# Side-chain swaps in a nanobody against 5-hydroxyisourate hydrolase

An arginine stands out on a strand of the target, 5-hydroxyisourate hydrolase from Actinomycetota, where it hydrogen-bonds to the CDR3 backbone of a 116-residue nanobody. Nearby, target leucines and a tyrosine meet the binder's nonpolar side chains. All structures and binding effects described here are computed, and none is measured.

Target sequence: MSKLSTHILNTSNGLPAAGVKVTYRANGVIVASALTNSDGRVENLLNGAALTTGKHTLTFEVSGYFAAQEQESFFSDINVDFLVNDLNRNYHVPLLLSPFSFTTYRGS

Starting nanobody: QLQLVESGGGLVQAGGSMRLSCAASGSIIDSFIGWHRQAPGKQRELVAAIFLDFIVYDDSVKGRFTISRDNTKNTVYLQMNSLKVEDTAVYYCARVSMDPTSGTYWGQGTQVTVSS

Structure prediction before any mutation:
């Protein structure tokens, strides 16, 4: 069963970012929303749905997270679009997050 | 299980240099490796971190400290130059896995003492 996961690391403090709301869309349709756990992860955003080909989007709602950290931030939401072409693999899309920059990539 | 061992701490005079090493028991390529420090009476804070080509420094150490890694030795280094008394702390190495497996792992810490 394929998985779609994410992991958020707060690079300003070097620790996982817990409690960030992540919304997953497949071809524009909301599939799931979840909060990152204490390790900064959402283990599987498919939540029983089959993986489909096409355009996928993760939306990271980071403004509330930074507000709770009492940190100023440039971002409100961060949207990451990616393509799924191989239905027989897992996808991991981590986010390295700071108040004024981010990095994302396809993880293993 | 990944294990982290810090070394290189000790006593140094202000203005001096010191290099800390963090040796991991396995591959560090997929890990965000950071140096944190905790001074007496203060909270632990991130000093520097490295993951792939991504490097971050705390503002208080920019231009003085350099983080680097040797993937063949699974080791991350912190070169500390122009040391100040304020840099006195226990320095901890931490690893956050960026793959879907889990865990934040901490070393035991190494004391750095900067004397005037």

Numbering is sequential along each chain and follows no antibody scheme. Each candidate makes its swaps in the working design, the best binder so far, and is compared with it.

## Phe51→Lys and Met98→Trp

Phe51 in CDR2 rests against target Leu96 and Tyr105. Met98 in CDR3 contacts target Leu9 and Leu96, and its backbone hydrogen-bonds to target His92. For this candidate, we'd expect weaker binding than the starting design's. No reliable pose emerges; a charge beside nonpolar residues or the bulk of an indole could be responsible.

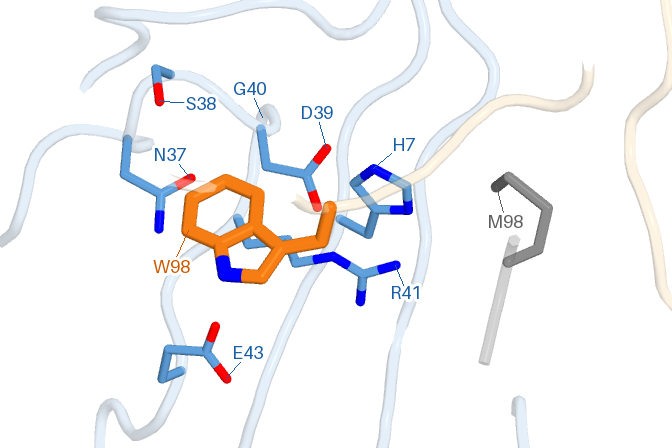
Met98→Trp is laid onto the earlier pose, with the old side chain gray, the new one orange and target residues, including His7, Asp39 and Arg41, blue. Each close-up shows one of several predicted models, with close polar atoms joined by dashes; the text follows the consensus of the predictions, so the two can differ.

## Ser97→Ala and Gly103→Leu

In CDR3, the Ser97 backbone hydrogen-bonds to target His7 and Arg41, while Gly103 grazes target Asp39. The pair is predicted to be affinity-reducing and is set aside. Its placement is uncertain, but losing either a hydroxyl or glycine's flexibility might alter the loop's shape.

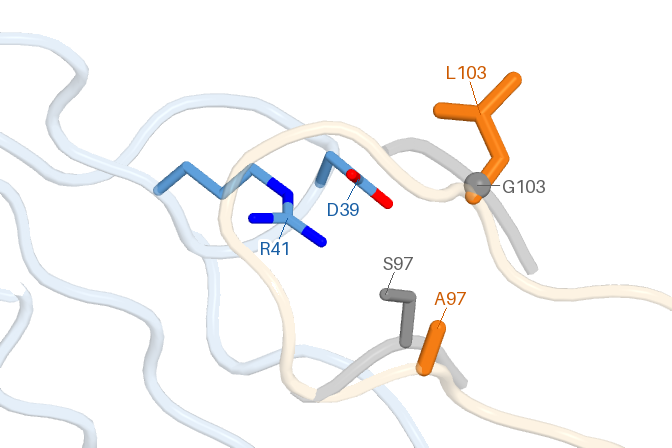
Ser97→Ala and Gly103→Leu are shown with target Asp39 and Arg41.

## Phe51→Val

This swap shrinks the side chain lying against target Leu96 and Tyr105. Binding is expected to stay about level, and the working design keeps Phe51. Valine's contacts cannot be assigned with confidence, although the result suggests that an aromatic ring is dispensable here.

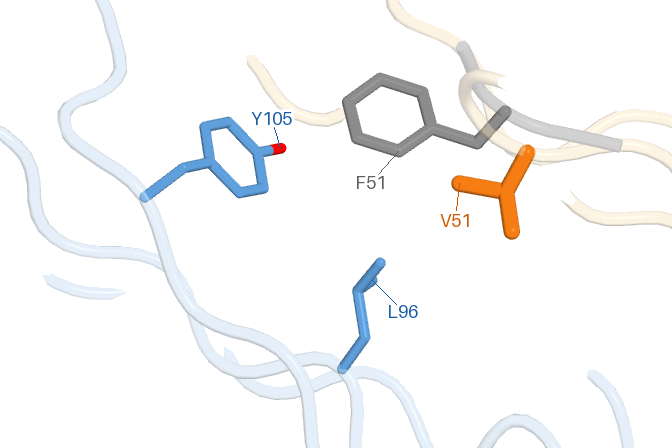
Phe51→Val is shown with target Leu96 and Tyr105.

## Phe51→Lys and Phe54→Val

Both CDR2 phenylalanines touch target Leu96, with Phe51 also reaching target Tyr105 and Phe54 target Thr11. The computed binding call is a loss, so neither swap is kept. There is no dependable pose. Reduced nonpolar cover over target Leu96 is a plausible cause, though the two effects cannot be separated.

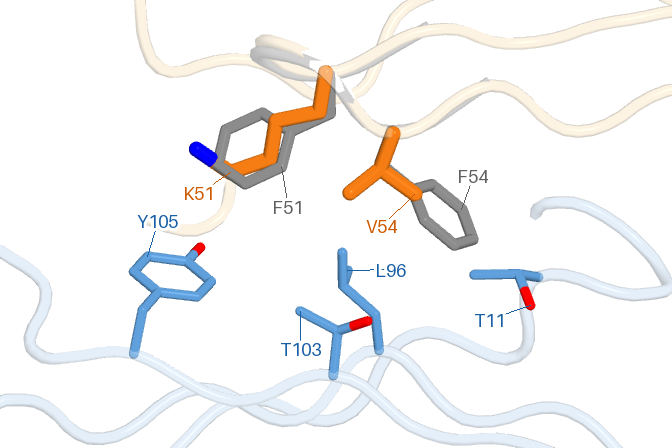
Phe51→Lys and Phe54→Val are laid onto the earlier pose beside target Thr11, Leu96 and Tyr105.

## Phe54→Trp and Ser102→Asp

Phe54 sits against target Thr11 and Leu96, and Ser102 in CDR3 only brushes target Asp39 and Arg41. These swaps leave the nanobody a weaker predicted binder and are dropped. The new contacts are unresolved. Tryptophan may be too large, or the added carboxylate may be repelled by target Asp39.

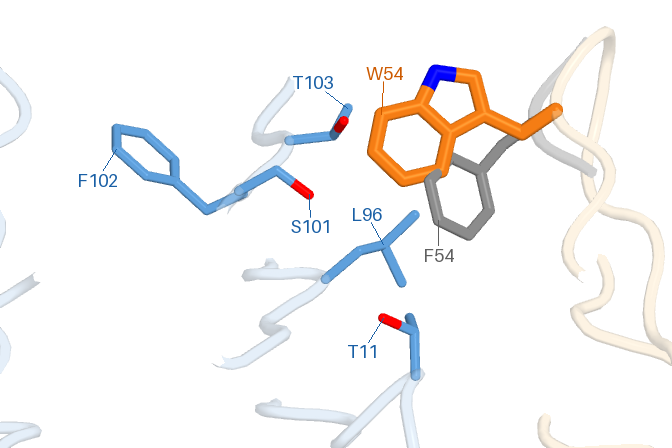
Phe54→Trp is shown with target residues including Thr11, Leu96 and Phe102.

## Asp99→Ser

Asp99 in CDR3 hydrogen-bonds to target Arg41 through its backbone. For the serine candidate, we'd expect stronger binding, and it becomes the working design. Ser99 keeps that bond, and binder Val96 gains contact with target Pro16. A backbone bond needs no acidic side chain, so the benefit may come from a small change in how the loop settles.

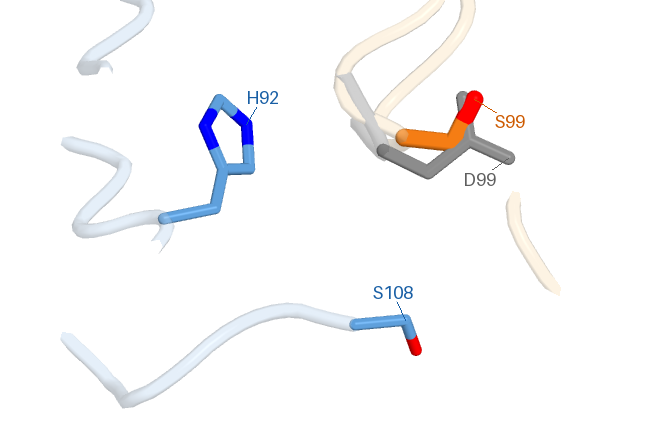
Asp99→Ser is shown with target His92 and Ser108.

## Ser102→Trp and Gly103→Lys

Ser102 now lies against target Asp39 and Arg41, while Gly103 skims target Asp39. The prediction marks this pair as strongly affinity-reducing, and it is discarded. No trustworthy pose results, but two large side chains could crowd a stretch of loop that runs close to the target.

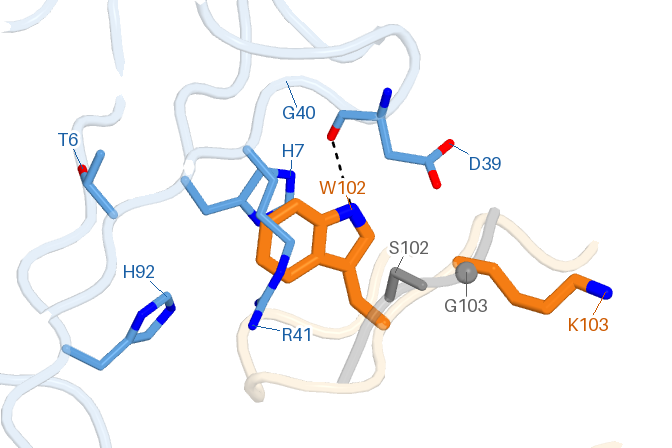
Ser102→Trp and Gly103→Lys are shown with target residues including His7, Asp39 and Arg41.

## Phe32→Met and Ser102→Gln

Phe32 in CDR1 covers target Leu9, Thr11 and Gly14, and Ser102 meets target Asp39 and Arg41. With both swapped, binding is expected to fall sharply, so the working design stands. The complex is not confidently placed. Either the loss of a rigid ring or the longer side chain at 102 could contribute.

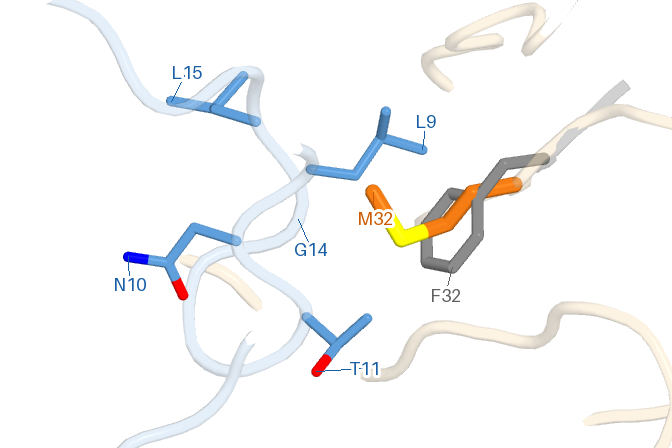
Phe32→Met is shown with target Leu9, Asn10, Thr11, Gly14 and Leu15.

## Phe32→Ala

Here the ring over target Leu9, Thr11 and Gly14 is removed with no other change. The predicted call is a large loss, and Phe32 stays. Although the new contacts are uncertain, a methyl group probably cannot cover the surface that the ring spans.

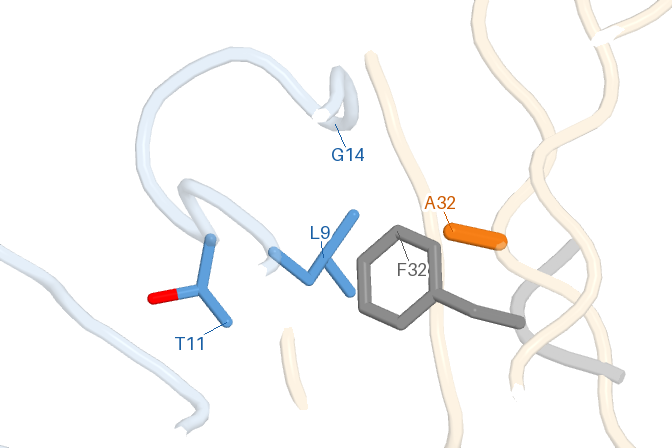
Phe32→Ala is shown with target Leu9, Thr11 and Gly14.

## Thr101→Ser and Thr104→Asp

In CDR3, the Thr101 backbone hydrogen-bonds to target Arg41, and Thr104 lightly touches target Pro16 and Asp39. The swaps leave a much weaker binder in the prediction and are not retained. Without a reliable pose, charge repulsion between binder Asp104 and target Asp39 is one possibility, and loss of the threonines' stiffening branches is another.

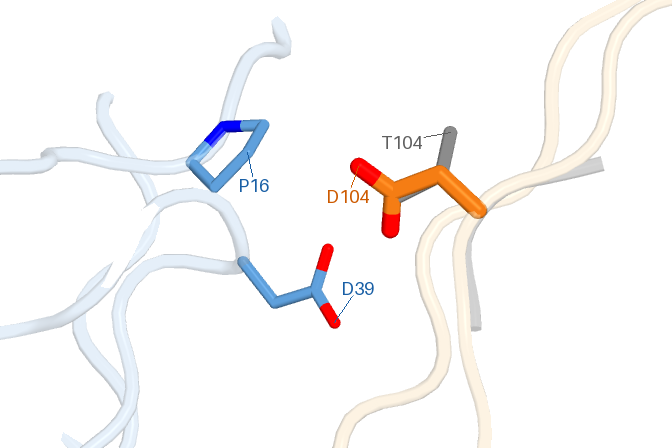
Thr104→Asp is shown with target Pro16 and Asp39.

## Phe32→Leu

A branched aliphatic side chain replaces the ring on target Leu9, Thr11 and Gly14. We'd expect this candidate to bind far more weakly than the working design, which is unchanged. Its pose is unresolved. Taken with the alanine result, it suggests that nonpolar character is insufficient and that this patch prefers phenylalanine's broad, flat face.

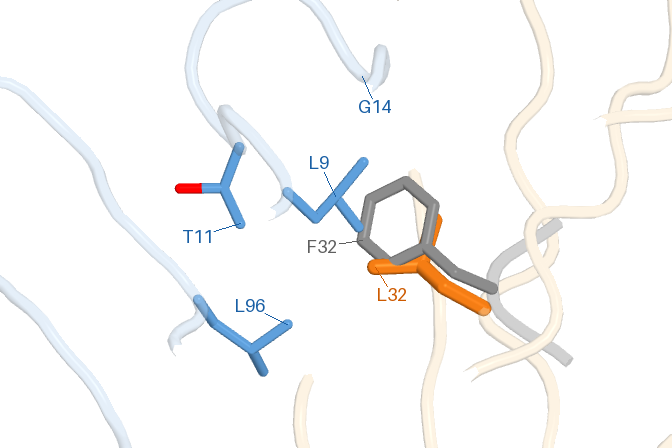
Phe32→Leu is shown with target Leu9, Thr11, Gly14 and Leu96.

## Ser97→Asp and Pro100→Ala

Both CDR3 residues hydrogen-bond to target Arg41 through their backbones; Ser97 does likewise with target His7, and Pro100 leans on target His92. The pair is computed to be affinity-enhancing and enters the working design.

Asp97 keeps the bond to target Arg41 but loses that to target His7. Ala100 retains proline's contacts and adds a backbone-to-backbone hydrogen bond with target Ser108. Binder Met98 now touches target His7, while binder Val96 leaves target Pro16. Alanine has an amide hydrogen that proline lacks, and aspartate may complement the arginine's charge, so either swap could help.

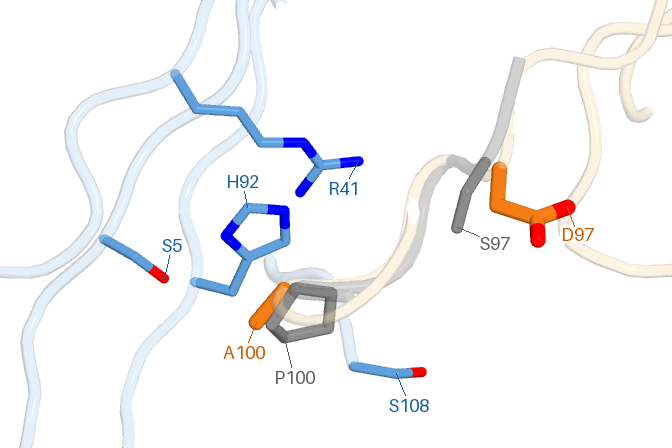
Ser97→Asp and Pro100→Ala are shown with target Ser5, Arg41, His92 and Ser108.

## Ser99→Asp and Ser102→Gly

The Ser99 backbone bonds to target Arg41, which Ser102 at this stage scarcely touches. Once both are swapped, binding is expected to increase greatly, and both swaps are carried forward.

Asp99 keeps the backbone bond and also contacts target Ser108, while the Gly102 backbone forms its own bond to target Arg41. Glycine may let the loop turn more closely around the arginine. Because serine was earlier preferred at 99, either glycine supplies the gain or aspartate suits the altered loop better; this candidate cannot distinguish the two.

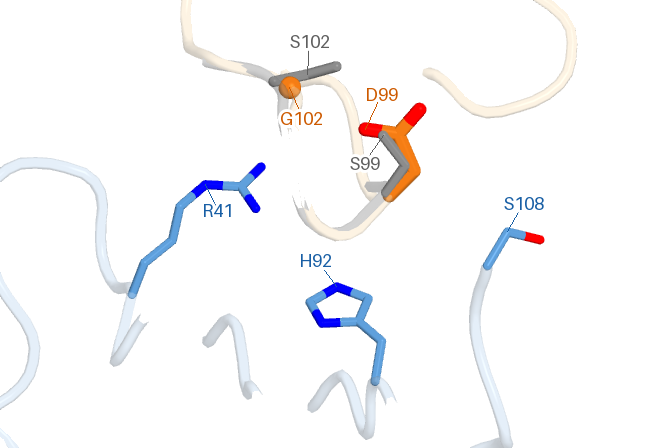
Ser99→Asp and Ser102→Gly are shown with target Arg41, His92 and Ser108.

## Leu52→Arg and Val56→Asn

In CDR2, Leu52 has no consistent target partner and Val56 grazes target Thr11. The modelled binding call is a gain, making this the working design. Arg52 lies against target Tyr105, Asn56 makes no lasting contact, and binder Val96 regains target Pro16. A cation–π interaction between arginine and tyrosine could explain the gain, although neither swap is tested alone.

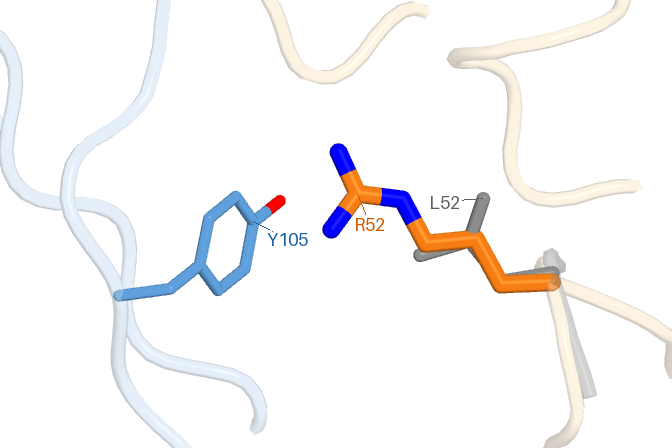
Leu52→Arg is shown with target Tyr105.

## Phe32→Met and Asp99→Tyr

Phe32 still covers target Leu9, Thr11 and Gly14. Asp99 touches target Ser108 and bonds through its backbone to target Arg41. Swapping both leaves a far weaker predicted binder, which is set aside.

Met32 keeps the ring's partners and adds target Leu15. Tyr99 contacts target His92 and Ser108 and hydrogen-bonds to the latter's backbone, but loses target Arg41. Binder Met98 shifts its backbone bonding from target His92 to target His7 and Arg41 and leaves target Leu96. Binder Phe51 loses target Tyr105, while binder Asn56 bonds to the backbone of target Thr11. The interface appears to shift, and the new contacts seemingly fail to repay those lost.

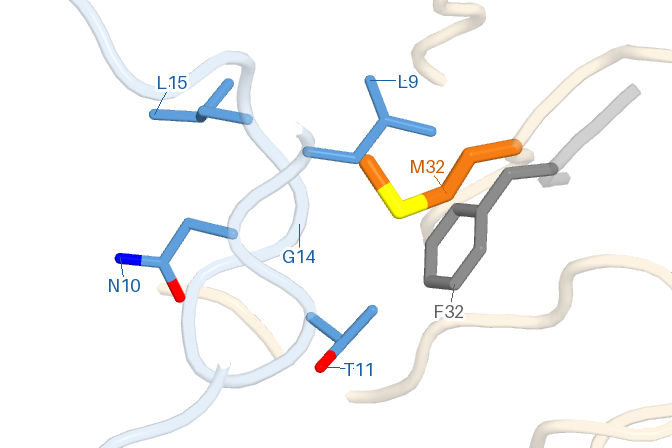
Phe32→Met is shown beside target Leu9, Thr11, Gly14 and Leu15.

## Gly102→Glu

Gly102 hydrogen-bonds to target Arg41 through its backbone. With glutamate there, we'd expect much weaker binding, so glycine stays. The backbone bond survives, but no salt bridge appears, and binder Val96 loses target Pro16. These modest changes hardly explain so large a drop; a side chain here may strain the loop.

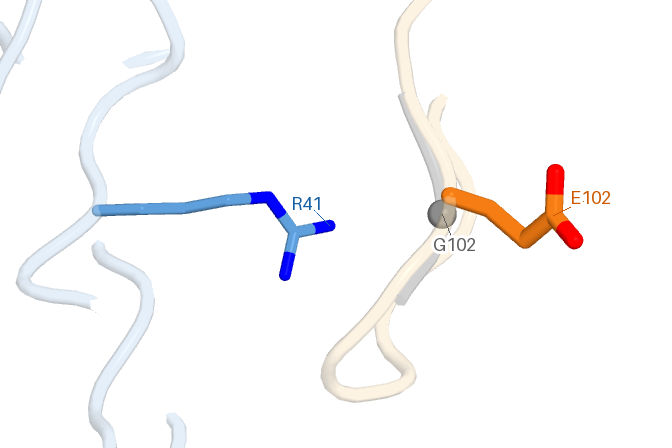
Gly102→Glu is shown with target Arg41.

## Arg52→Pro and Thr101→Phe

Arg52 rests on target Tyr105, and Thr101 now only skims target Arg41. The pair is predicted to be affinity-reducing and is not kept. Pro52 has no stable target contact, Phe101 remains marginal to target Arg41, and binder Val96 loses target Pro16. The likely cost is giving up the tyrosine contact while the new ring adds little.

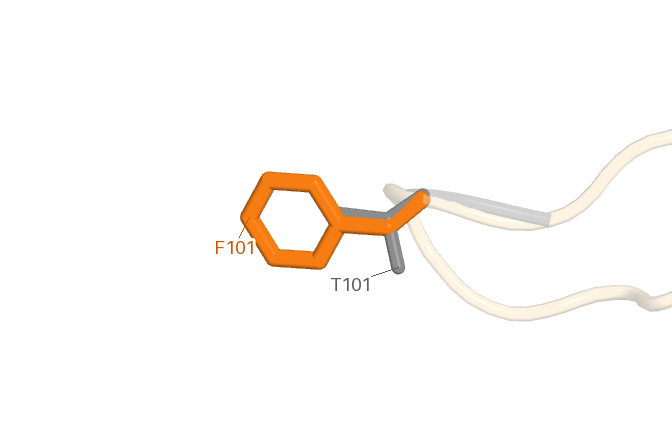
Thr101→Phe is shown with no target residue near enough to be drawn.

## Phe32→Ile and Arg52→Ser

Phe32 lies over target Leu9, Thr11 and Gly14, and Arg52 against target Tyr105. With these swaps, binding is expected to decrease steeply, and the working design is retained. No pose can be trusted. The result agrees with the other replacements of Phe32, though removing the arginine may add to the loss.

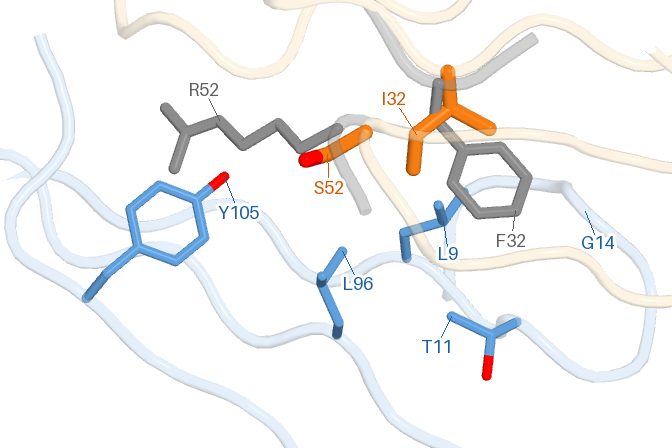
Phe32→Ile and Arg52→Ser are shown with target Leu9, Thr11, Gly14, Leu96 and Tyr105.

## The resulting design

The best design overall carries Leu52→Arg, Val56→Asn, Ser97→Asp, Pro100→Ala and Ser102→Gly, with position 99 back at its starting aspartate. It is predicted to bind far better than the start, and its interface is modelled with confidence.

Final nanobody: QLQLVESGGGLVQAGGSMRLSCAASGSIIDSFIGWHRQAPGKQRELVAAIFRDFINYDDSVKGRFTISRDNTKNTVYLQMNSLKVEDTAVYYCARVDMDATGGTYWGQGTQVTVSS

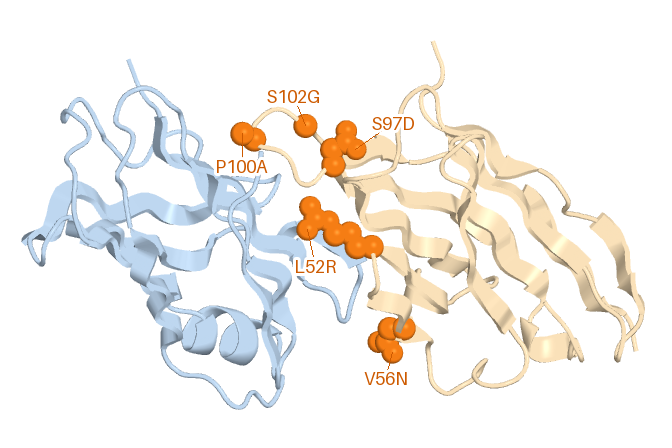
The whole final complex is shown with the target pale blue, the binder pale orange and the side chains that differ from the start as orange spheres.

## What this target wants from a binder

The predictions favor a CDR3 that offers its backbone to target Arg41, here through Asp97, Asp99, Ala100 and Gly102. Glycine is preferred at 102, and alanine at 100, introduced together with Asp97, also bonds to target Ser108. Position 99 accommodates serine or aspartate. On either side of this stretch, binder Val96 and Met98 cover target Leu9, and binder Thr104 hydrogen-bonds to target Asp39.

The clearest predicted side-chain preference is phenylalanine at binder position 32, over target Leu9, Thr11 and Gly14. In CDR2, the predictions favor a nonpolar residue at 51, where valine does about as well as phenylalanine. Paired swaps give more tentative support to Phe54 and to Arg52 beside target Tyr105. Framework residues His36, Leu46 and Trp106 meet the target from Asn13 to Leu15, but are never varied.

The predictions most directly disfavor aliphatic replacements for Phe32 and glutamate at 102. On the evidence of paired swaps only, they also argue against lysine at 51, aspartate at 104 and added bulk at 98, 99, 102 or 103.